User: The target is a nuclease from Stenotrophomonas: MRTLPLLALLCMPALAGAATSRHASAQVKDQQGTPCVTVGDERAPVTVDHVQLFERSAGRERPLATAELGGDGQTLAPGHCLRLDEQPALRGVALSPGQAYGVVLVSSVPGPEGPSRRWYRGLFCVVGEGAQRHVLPLRDTPRERQKDLAACQLRQAP

The starting design is a 65-residue minibinder: NSKKDIILYASYIEDDGDDIDIYFEYNKKKKILKISVFINDEDGDTYYHKPSKKYIKYKIDYFGR

The two are predicted to dock like this:
């Protein structure tokens, strides 16, 4: 009995089993003036390994901090919001009002060539000061995001 | 722990109304760089490269700050 068709099928699953990265939007919400982040469009819990925080400027991206969430990661149920101020590596990072920021949650799923990554990015700005401080999410497309940021900056004006 | 052998970083380019998200994962043991590219949050392409040591040192120095 010849097994060449089975060997071809095994080669095909290896190609189909190549690590597939997924990109999705994270939802950023205000938690008493601090951003918290969800993977709310997932239907099942995900395990997050890393949280990365960035400053966004025209023509430039500046990394601010990365939190590694332990050896096993942190499991987020759908809709559960991960608070950035509860992550020691992110606590105390200054977020300037009117400035655009990005947060990326990184999760992993086992795969034949090692873990496959899922990347969840949310964008936001901060408005107000002191007790009036809160987080505004920015929409995902560049044009909508620029409108949201402009509105965020106008709300900074006294 | 296996996390210490992997370096993760993200990059972002806004080009003519498009968002281009680029995610890098470098496996220090295998010396393989995985690059994932997404345009406007659509499913993107994944590439595997064996980068030069100079390139990886540059990326680590830039994002490792």
């Amino acid at each position: 009995m010849r097994t060449l068709p089975l060997l071809a099928l095994l080669c095909m699953p290896a190609l189909a089993g190549a690590a597939t990265s997924r990109h999705a939007s994270a939802q950023v919400k205000d938690q008493q003036g601090t951003p918290c982040v969800t993977v709310g469009d997932e239907r099942a819990p995900v395990t997050v390994d890393h949280v990365q925080l960035f400053e966004r400027s025209a023509g430039r991206e500046r990394p601010l901090a990365t939190a590694e969430l332990g050896g096993d990661g942190q499991t987020l149920a759908p809709g559960h919001c991960l608070r950035l101020d509860e992550q020691p590596a992110l606590r105390g990072v200054a977020l300037s009002p009117g400035q655009a920021y990005g947060v990326v949650l990184v999760s992993s799923v086992p795969g034949p060539e090692g873990p496959s990554r899922r990347w969840y990015r949310g964008l936001f700005c901060v408005v107000g000061e002191g007790a009036q401080r809160h987080v505004l999410p920015l929409r995902d497309t560049p044009r909508e995001r620029q409108k949201d940021l402009a509105a965020c900056q106008l709300r900074q004006a006294p | 722990n296996s996390k210490k052998d992997i370096i993760l970083y993200a990059s972002y380019i806004e080009d003519d109304g498009d968002d281009i998200d680029i995610y890098f994962e470098y496996n220090k043991k295998k010396k393989i760089l995985k690059i994932s590219v997404f345009i406007n949050d659509e499913d993107g392409d994944t590439y595997y490269h064996k980068p030069s040591k100079k390139y990886i040192k540059y990326k680590i120095d830039y994002f490792g700050r």

How does it sit?

Advisor: Every structure and binding outcome here comes from computation rather than experiment. The binder lies against the target's strands, with its L8 touching target H50, R117 and W119. Binder Y23 and F38 both meet target H23, while binder E14, D19, D21 and E25 form salt bridges with target arginines.

User: Does the binder mutant G17Y/F38T gain or lose affinity?

Advisor: It is predicted to lose a great deal. Binder G17 only grazes target P142, while binder F38 rests against target R22 and H23. The mutant has no reliable pose. Losing the ring or crowding the loop could each be responsible.

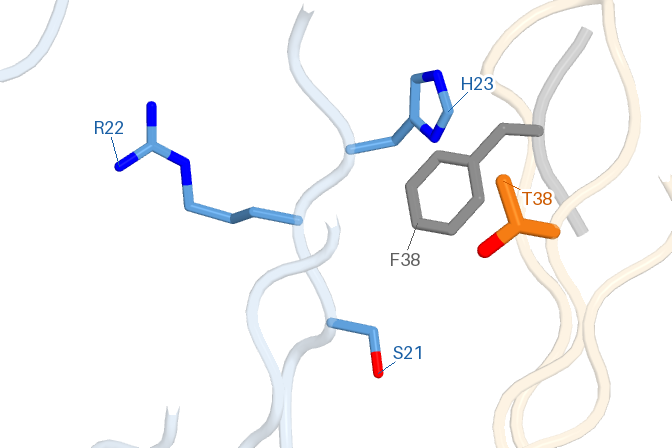
F38T (old side chain gray, new orange), overlaid on the earlier pose beside target S21, R22 and H23 (blue). Dashes in these pictures mark polar contacts in a single prediction; some don't hold up in repeat predictions, and the text doesn't count them.

User: Does Y23L/Y48M enhance binding?

Advisor: No, predicted binding falls sharply, with no dependable pose. Binder Y23 hydrogen-bonds to target H23 and lies against target W119, and leucine cannot make that bond. Binder Y48 merely brushes target A19, though its mutation may contribute.

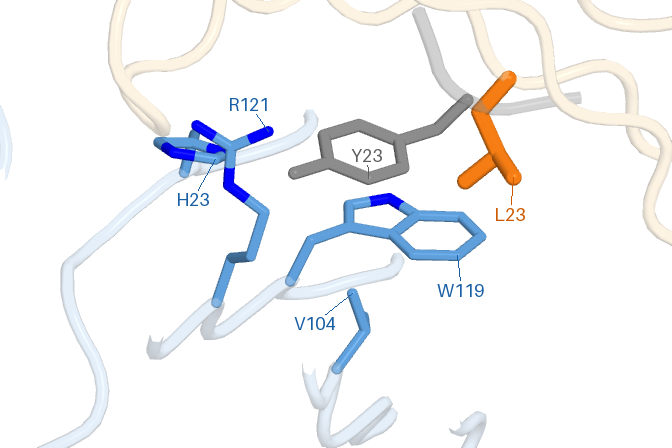
Y23L overlaid on the earlier pose, with target H23 and W119.

User: Would Y9F/Y23I hold the target more firmly?

Advisor: No, it is expected to hold far less firmly, and its placement is uncertain. Binder Y9 only skims target Q52 and W119, so the likelier cost is losing binder Y23's ring and hydroxyl.

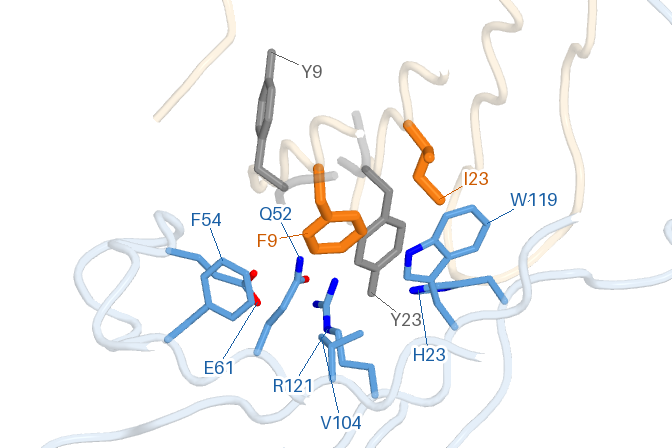
Y9F/Y23I with target H23, Q52 and W119.

User: Does D19E/F38S damage the interface?

Advisor: Yes, predicted binding suffers, and no clear pose emerges. Binder D19 pairs with target R121 and R145, and glutamate keeps the charge but changes its reach. Serine also removes the ring beside target R22 and H23.

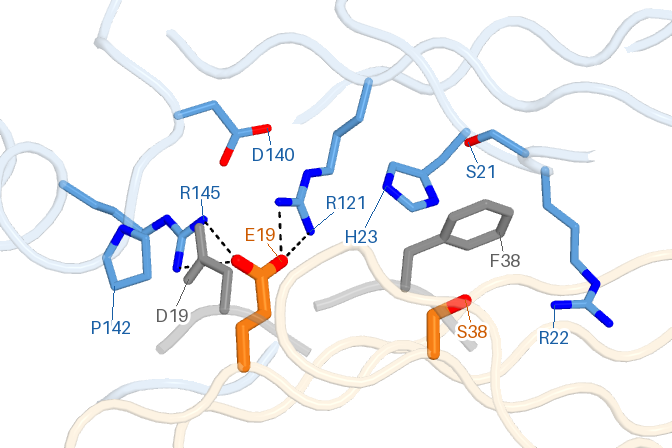
D19E/F38S with target R22, H23, R121 and R145.

User: Is Y23V/E25D affinity-enhancing, affinity-reducing or neutral?

Advisor: Strongly affinity-reducing in the prediction, with the pose unresolved. Valine cannot hydrogen-bond to target H23 as tyrosine does, and aspartate may be too short to preserve binder E25's salt bridge with target R117.

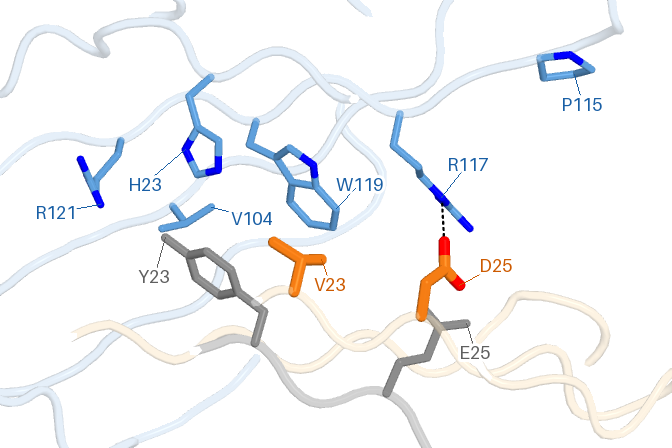
Y23V/E25D with target H23, R117 and W119.

User: Does Y12R/E14G gain or lose affinity?

Advisor: Neither; computed affinity is about the same, so the start remains the best design so far. Binder Y12's hydrogen bond and E14's salt bridge to target R145 disappear, and both new residues touch the target only lightly. The pose shifts, and binder D41 no longer sits near the like-charged target D140, which may compensate.

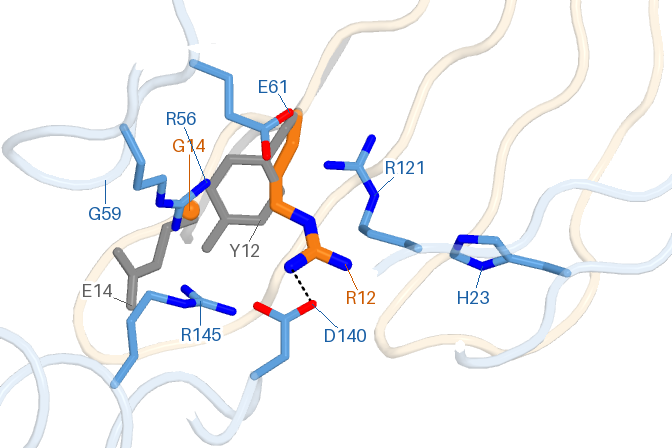
Y12R/E14G with target R56, G59 and R145.

User: Does Y23T/D41Y improve binding?

Advisor: No, modelled binding is much weaker, without a trustworthy pose. D41Y removes an acid near target D140, but both original residues hydrogen-bond to target H23, so the pair may disrupt that site.

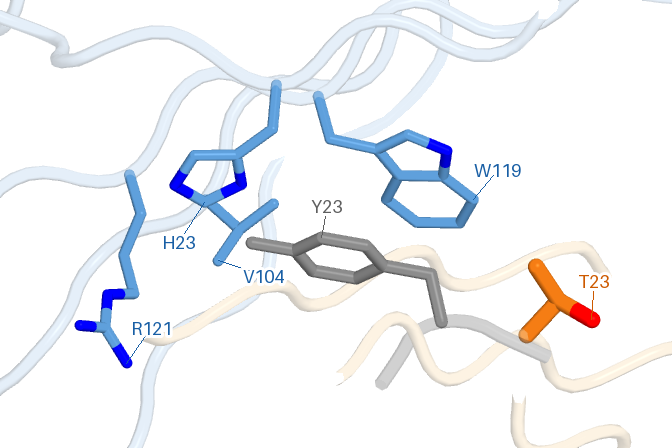
Y23T overlaid on the earlier pose, with target H23 and W119.

User: Would F38L/F63S grip more firmly?

Advisor: No, its predicted grip is far weaker, and it cannot be placed reliably. Binder F38 meets target R22 and H23, and binder F63 meets target P63. Both rings go at once, so their contributions cannot be separated.

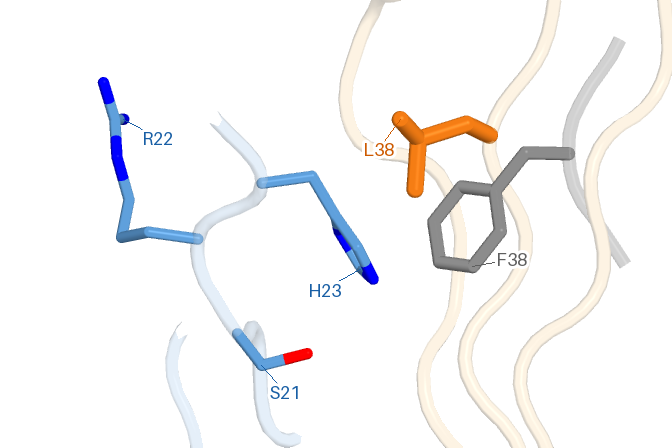
F38L with target S21, R22 and H23.

User: Does E25Q/K34R harm the interface?

Advisor: Yes, binding is expected to suffer badly, and the pose is unclear. Glutamine lacks the charge that pairs binder E25 with target R117. That seems the likelier cause, since binder K34 only brushes target A19 and S21, but the bulkier arginine could also interfere.

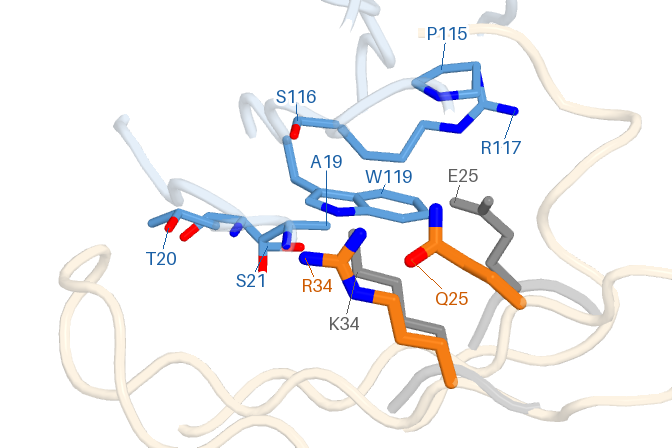
E25Q/K34R overlaid on the earlier pose, with target A19, S21 and R117.

User: How would you categorise D18E/D21E?

Advisor: As affinity-reducing in the prediction, with no settled placement. Binder D18 hardly reaches target P142, but binder D21 sits against target H23 and pairs with target R121. Charge is conserved, which suggests that side-chain length matters.

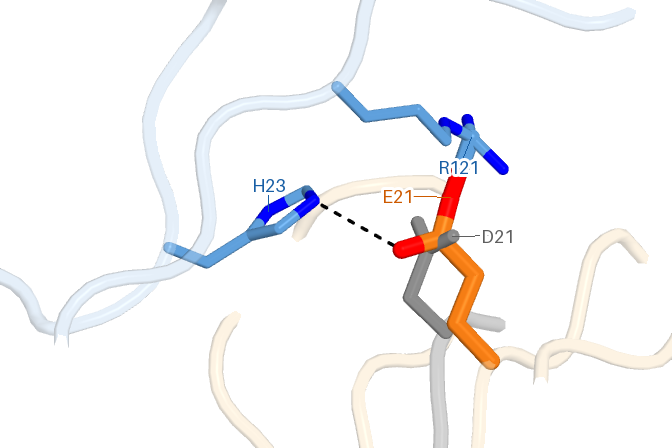
D21E with target H23 and R121.

User: Does K3S/Y23D gain or lose affinity?

Advisor: It loses heavily in computed affinity, and its pose is in doubt. Binder K3 originally rests on target G71. Aspartate at binder position 23 replaces the ring against target H23 and W119 with a short, charged group, probably a poor match for those aromatic neighbours.

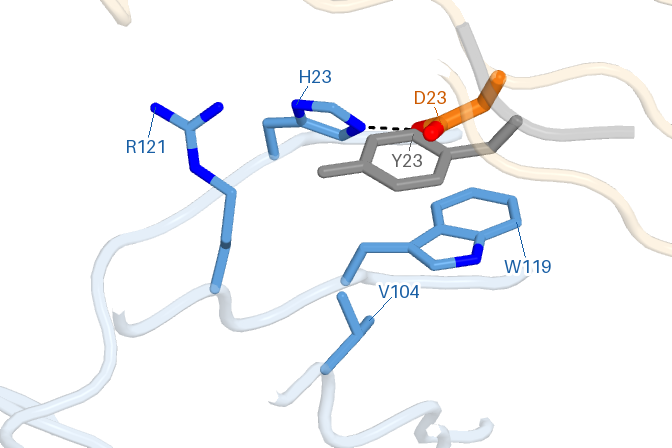
Y23D with target H23 and W119.

User: Does D41N/F63Y enhance binding?

Advisor: Yes, predicted binding improves, making this the best design so far. Binder N41 keeps the hydrogen bond to target H23 without placing a negative charge near target D140, and binder Y63 still rests on target P63. Relief of repulsion is a plausible reason, though neither mutation is tested alone. Elsewhere, binder S36 gains a hydrogen bond to target R22, while binder Y62 loses one to target E61.

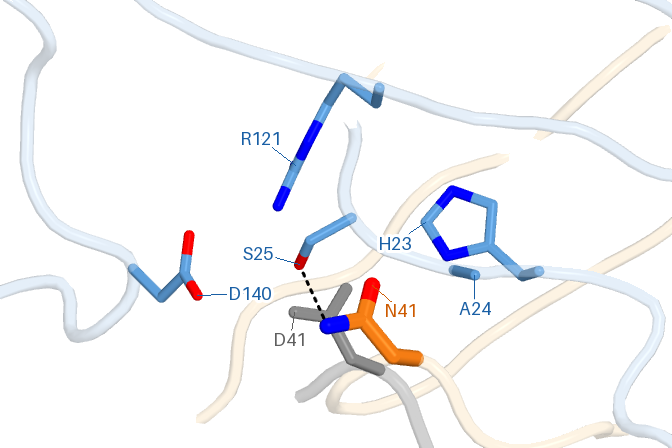
D41N with target H23 and D140.

User: With those carried forward, would Y9A/Y12E hold more firmly?

Advisor: No, far less firmly by prediction, with no credible pose. In the best design so far, binder Y9 lies against target F54, E61 and V104, and alanine would likely leave a gap. Binder Y12 now only grazes target R56, though a new charge there may also matter.

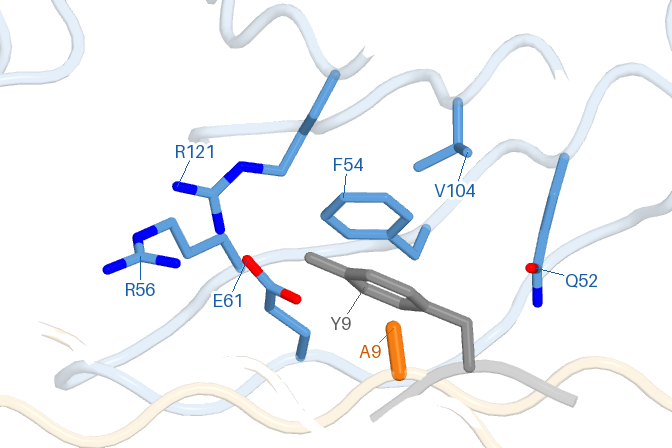
Y9A with target F54, E61 and V104.

User: Does Y9F/D15I damage the interface?

Advisor: No, modelled binding benefits, and this becomes the best design so far. Binder F9 gives up the tyrosine's packing and just skims target Q52, while binder position 15 has no consistent target contact before or after. Binder Y12 regains its hydrogen bond to target R145, but the mutated residues' own contacts do not explain the gain.

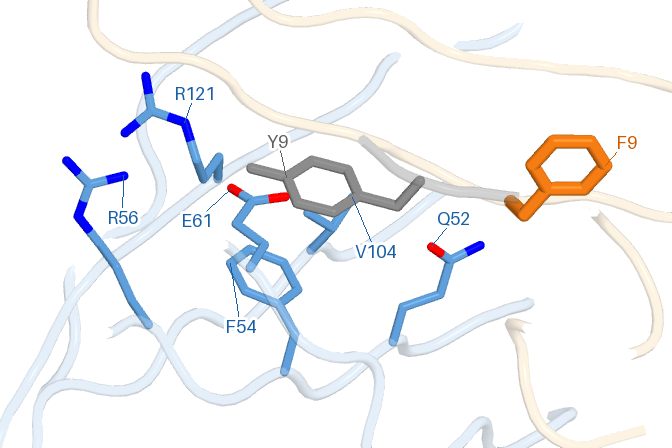
Y9F with target Q52, F54, E61 and V104.

User: On that background, is A10V/F38T affinity-enhancing, affinity-reducing or neutral?

Advisor: It is predicted to be strongly affinity-reducing, and its placement is unreliable. Binder A10 makes a backbone hydrogen bond to target Q52, where valine might crowd the fit. Threonine again removes binder F38's ring from target R22 and H23.

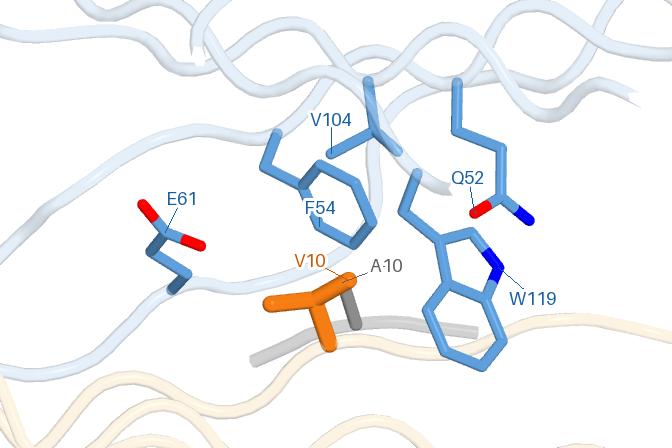
A10V with target Q52, V104 and W119.

User: Does F9H/D19R gain or lose affinity?

Advisor: Its computed affinity drops steeply. Binder H9 skims target Q52 just as phenylalanine does. Binder R19 pairs with target D140, but forfeits the salt bridges to target R121 and R145 and sits near the positive target R56 and R121. The charge reversal is the probable cause.

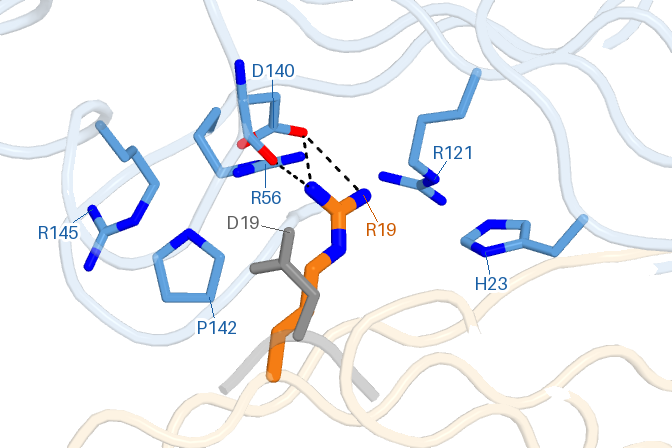
D19R with target R56, R121, D140 and R145.

User: Does S11N/R65L enhance binding?

Advisor: Yes, predicted binding improves greatly, giving a new best design so far. Binder S11 only grazes target E61, whereas N11 makes a backbone hydrogen bond to target R121. Binder R65 has no lasting contact, whereas L65 settles against target T66. The pose shifts, adding a backbone hydrogen bond from binder L8 to target H50 and bringing binder A10 against target V104 and W119. This closer fit may explain the gain, which cannot be assigned to either mutation alone.

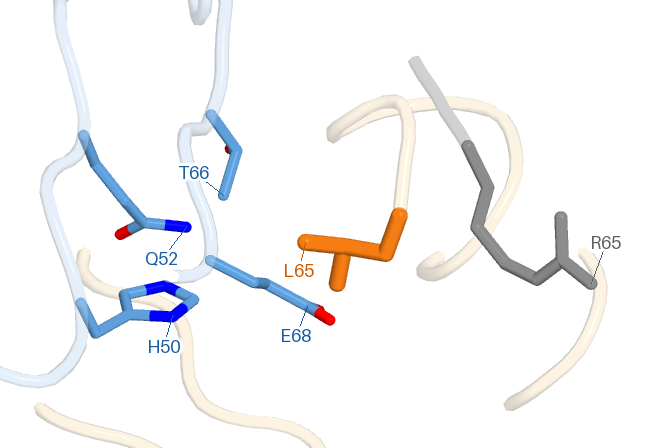
R65L with target H50, Q52, T66 and E68.

User: Which design ranks highest overall?

Advisor: The one carrying Y9F/S11N/D15I/D41N/F63Y/R65L, with a confidently modelled interface and far better predicted binding than the start: NSKKDIILFANYIEIDGDDIDIYFEYNKKKKILKISVFINNEDGDTYYHKPSKKYIKYKIDYYGL

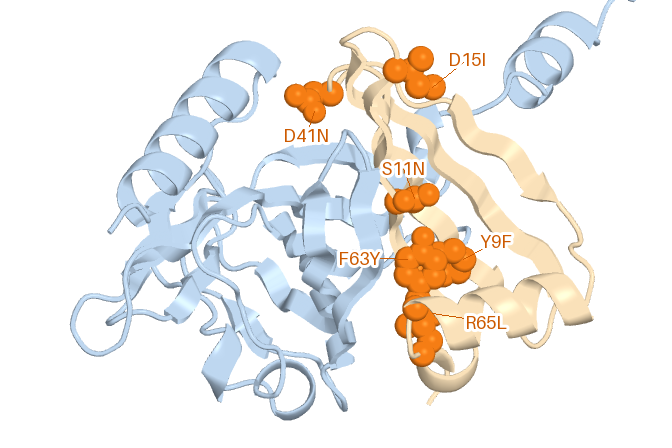
The final complex, with the target pale blue, the binder pale orange and the side chains that differ from the start as orange spheres.

User: What does this target want from a binder?

Advisor: The predictions favor aromatic rings at binder Y23 and F38 around target H23. Every mutant replacing either ranks lower, although each carries a second mutation. They also favor nonpolar binder L8 and A10 against target W119, with backbone hydrogen bonds to target H50 and Q52.

Around these, they favor acids at binder D19, D21 and E25, facing target R145, R121 and R117. The top design also has neutral N41 at target H23, N11 at target R121, an aromatic Y63 against target P63 and nonpolar L65 against target T66. The predictions argue against resizing those three acids, neutralising binder E25, reversing the charge of binder D19, and probably against keeping an acid at binder position 41 beside target D140.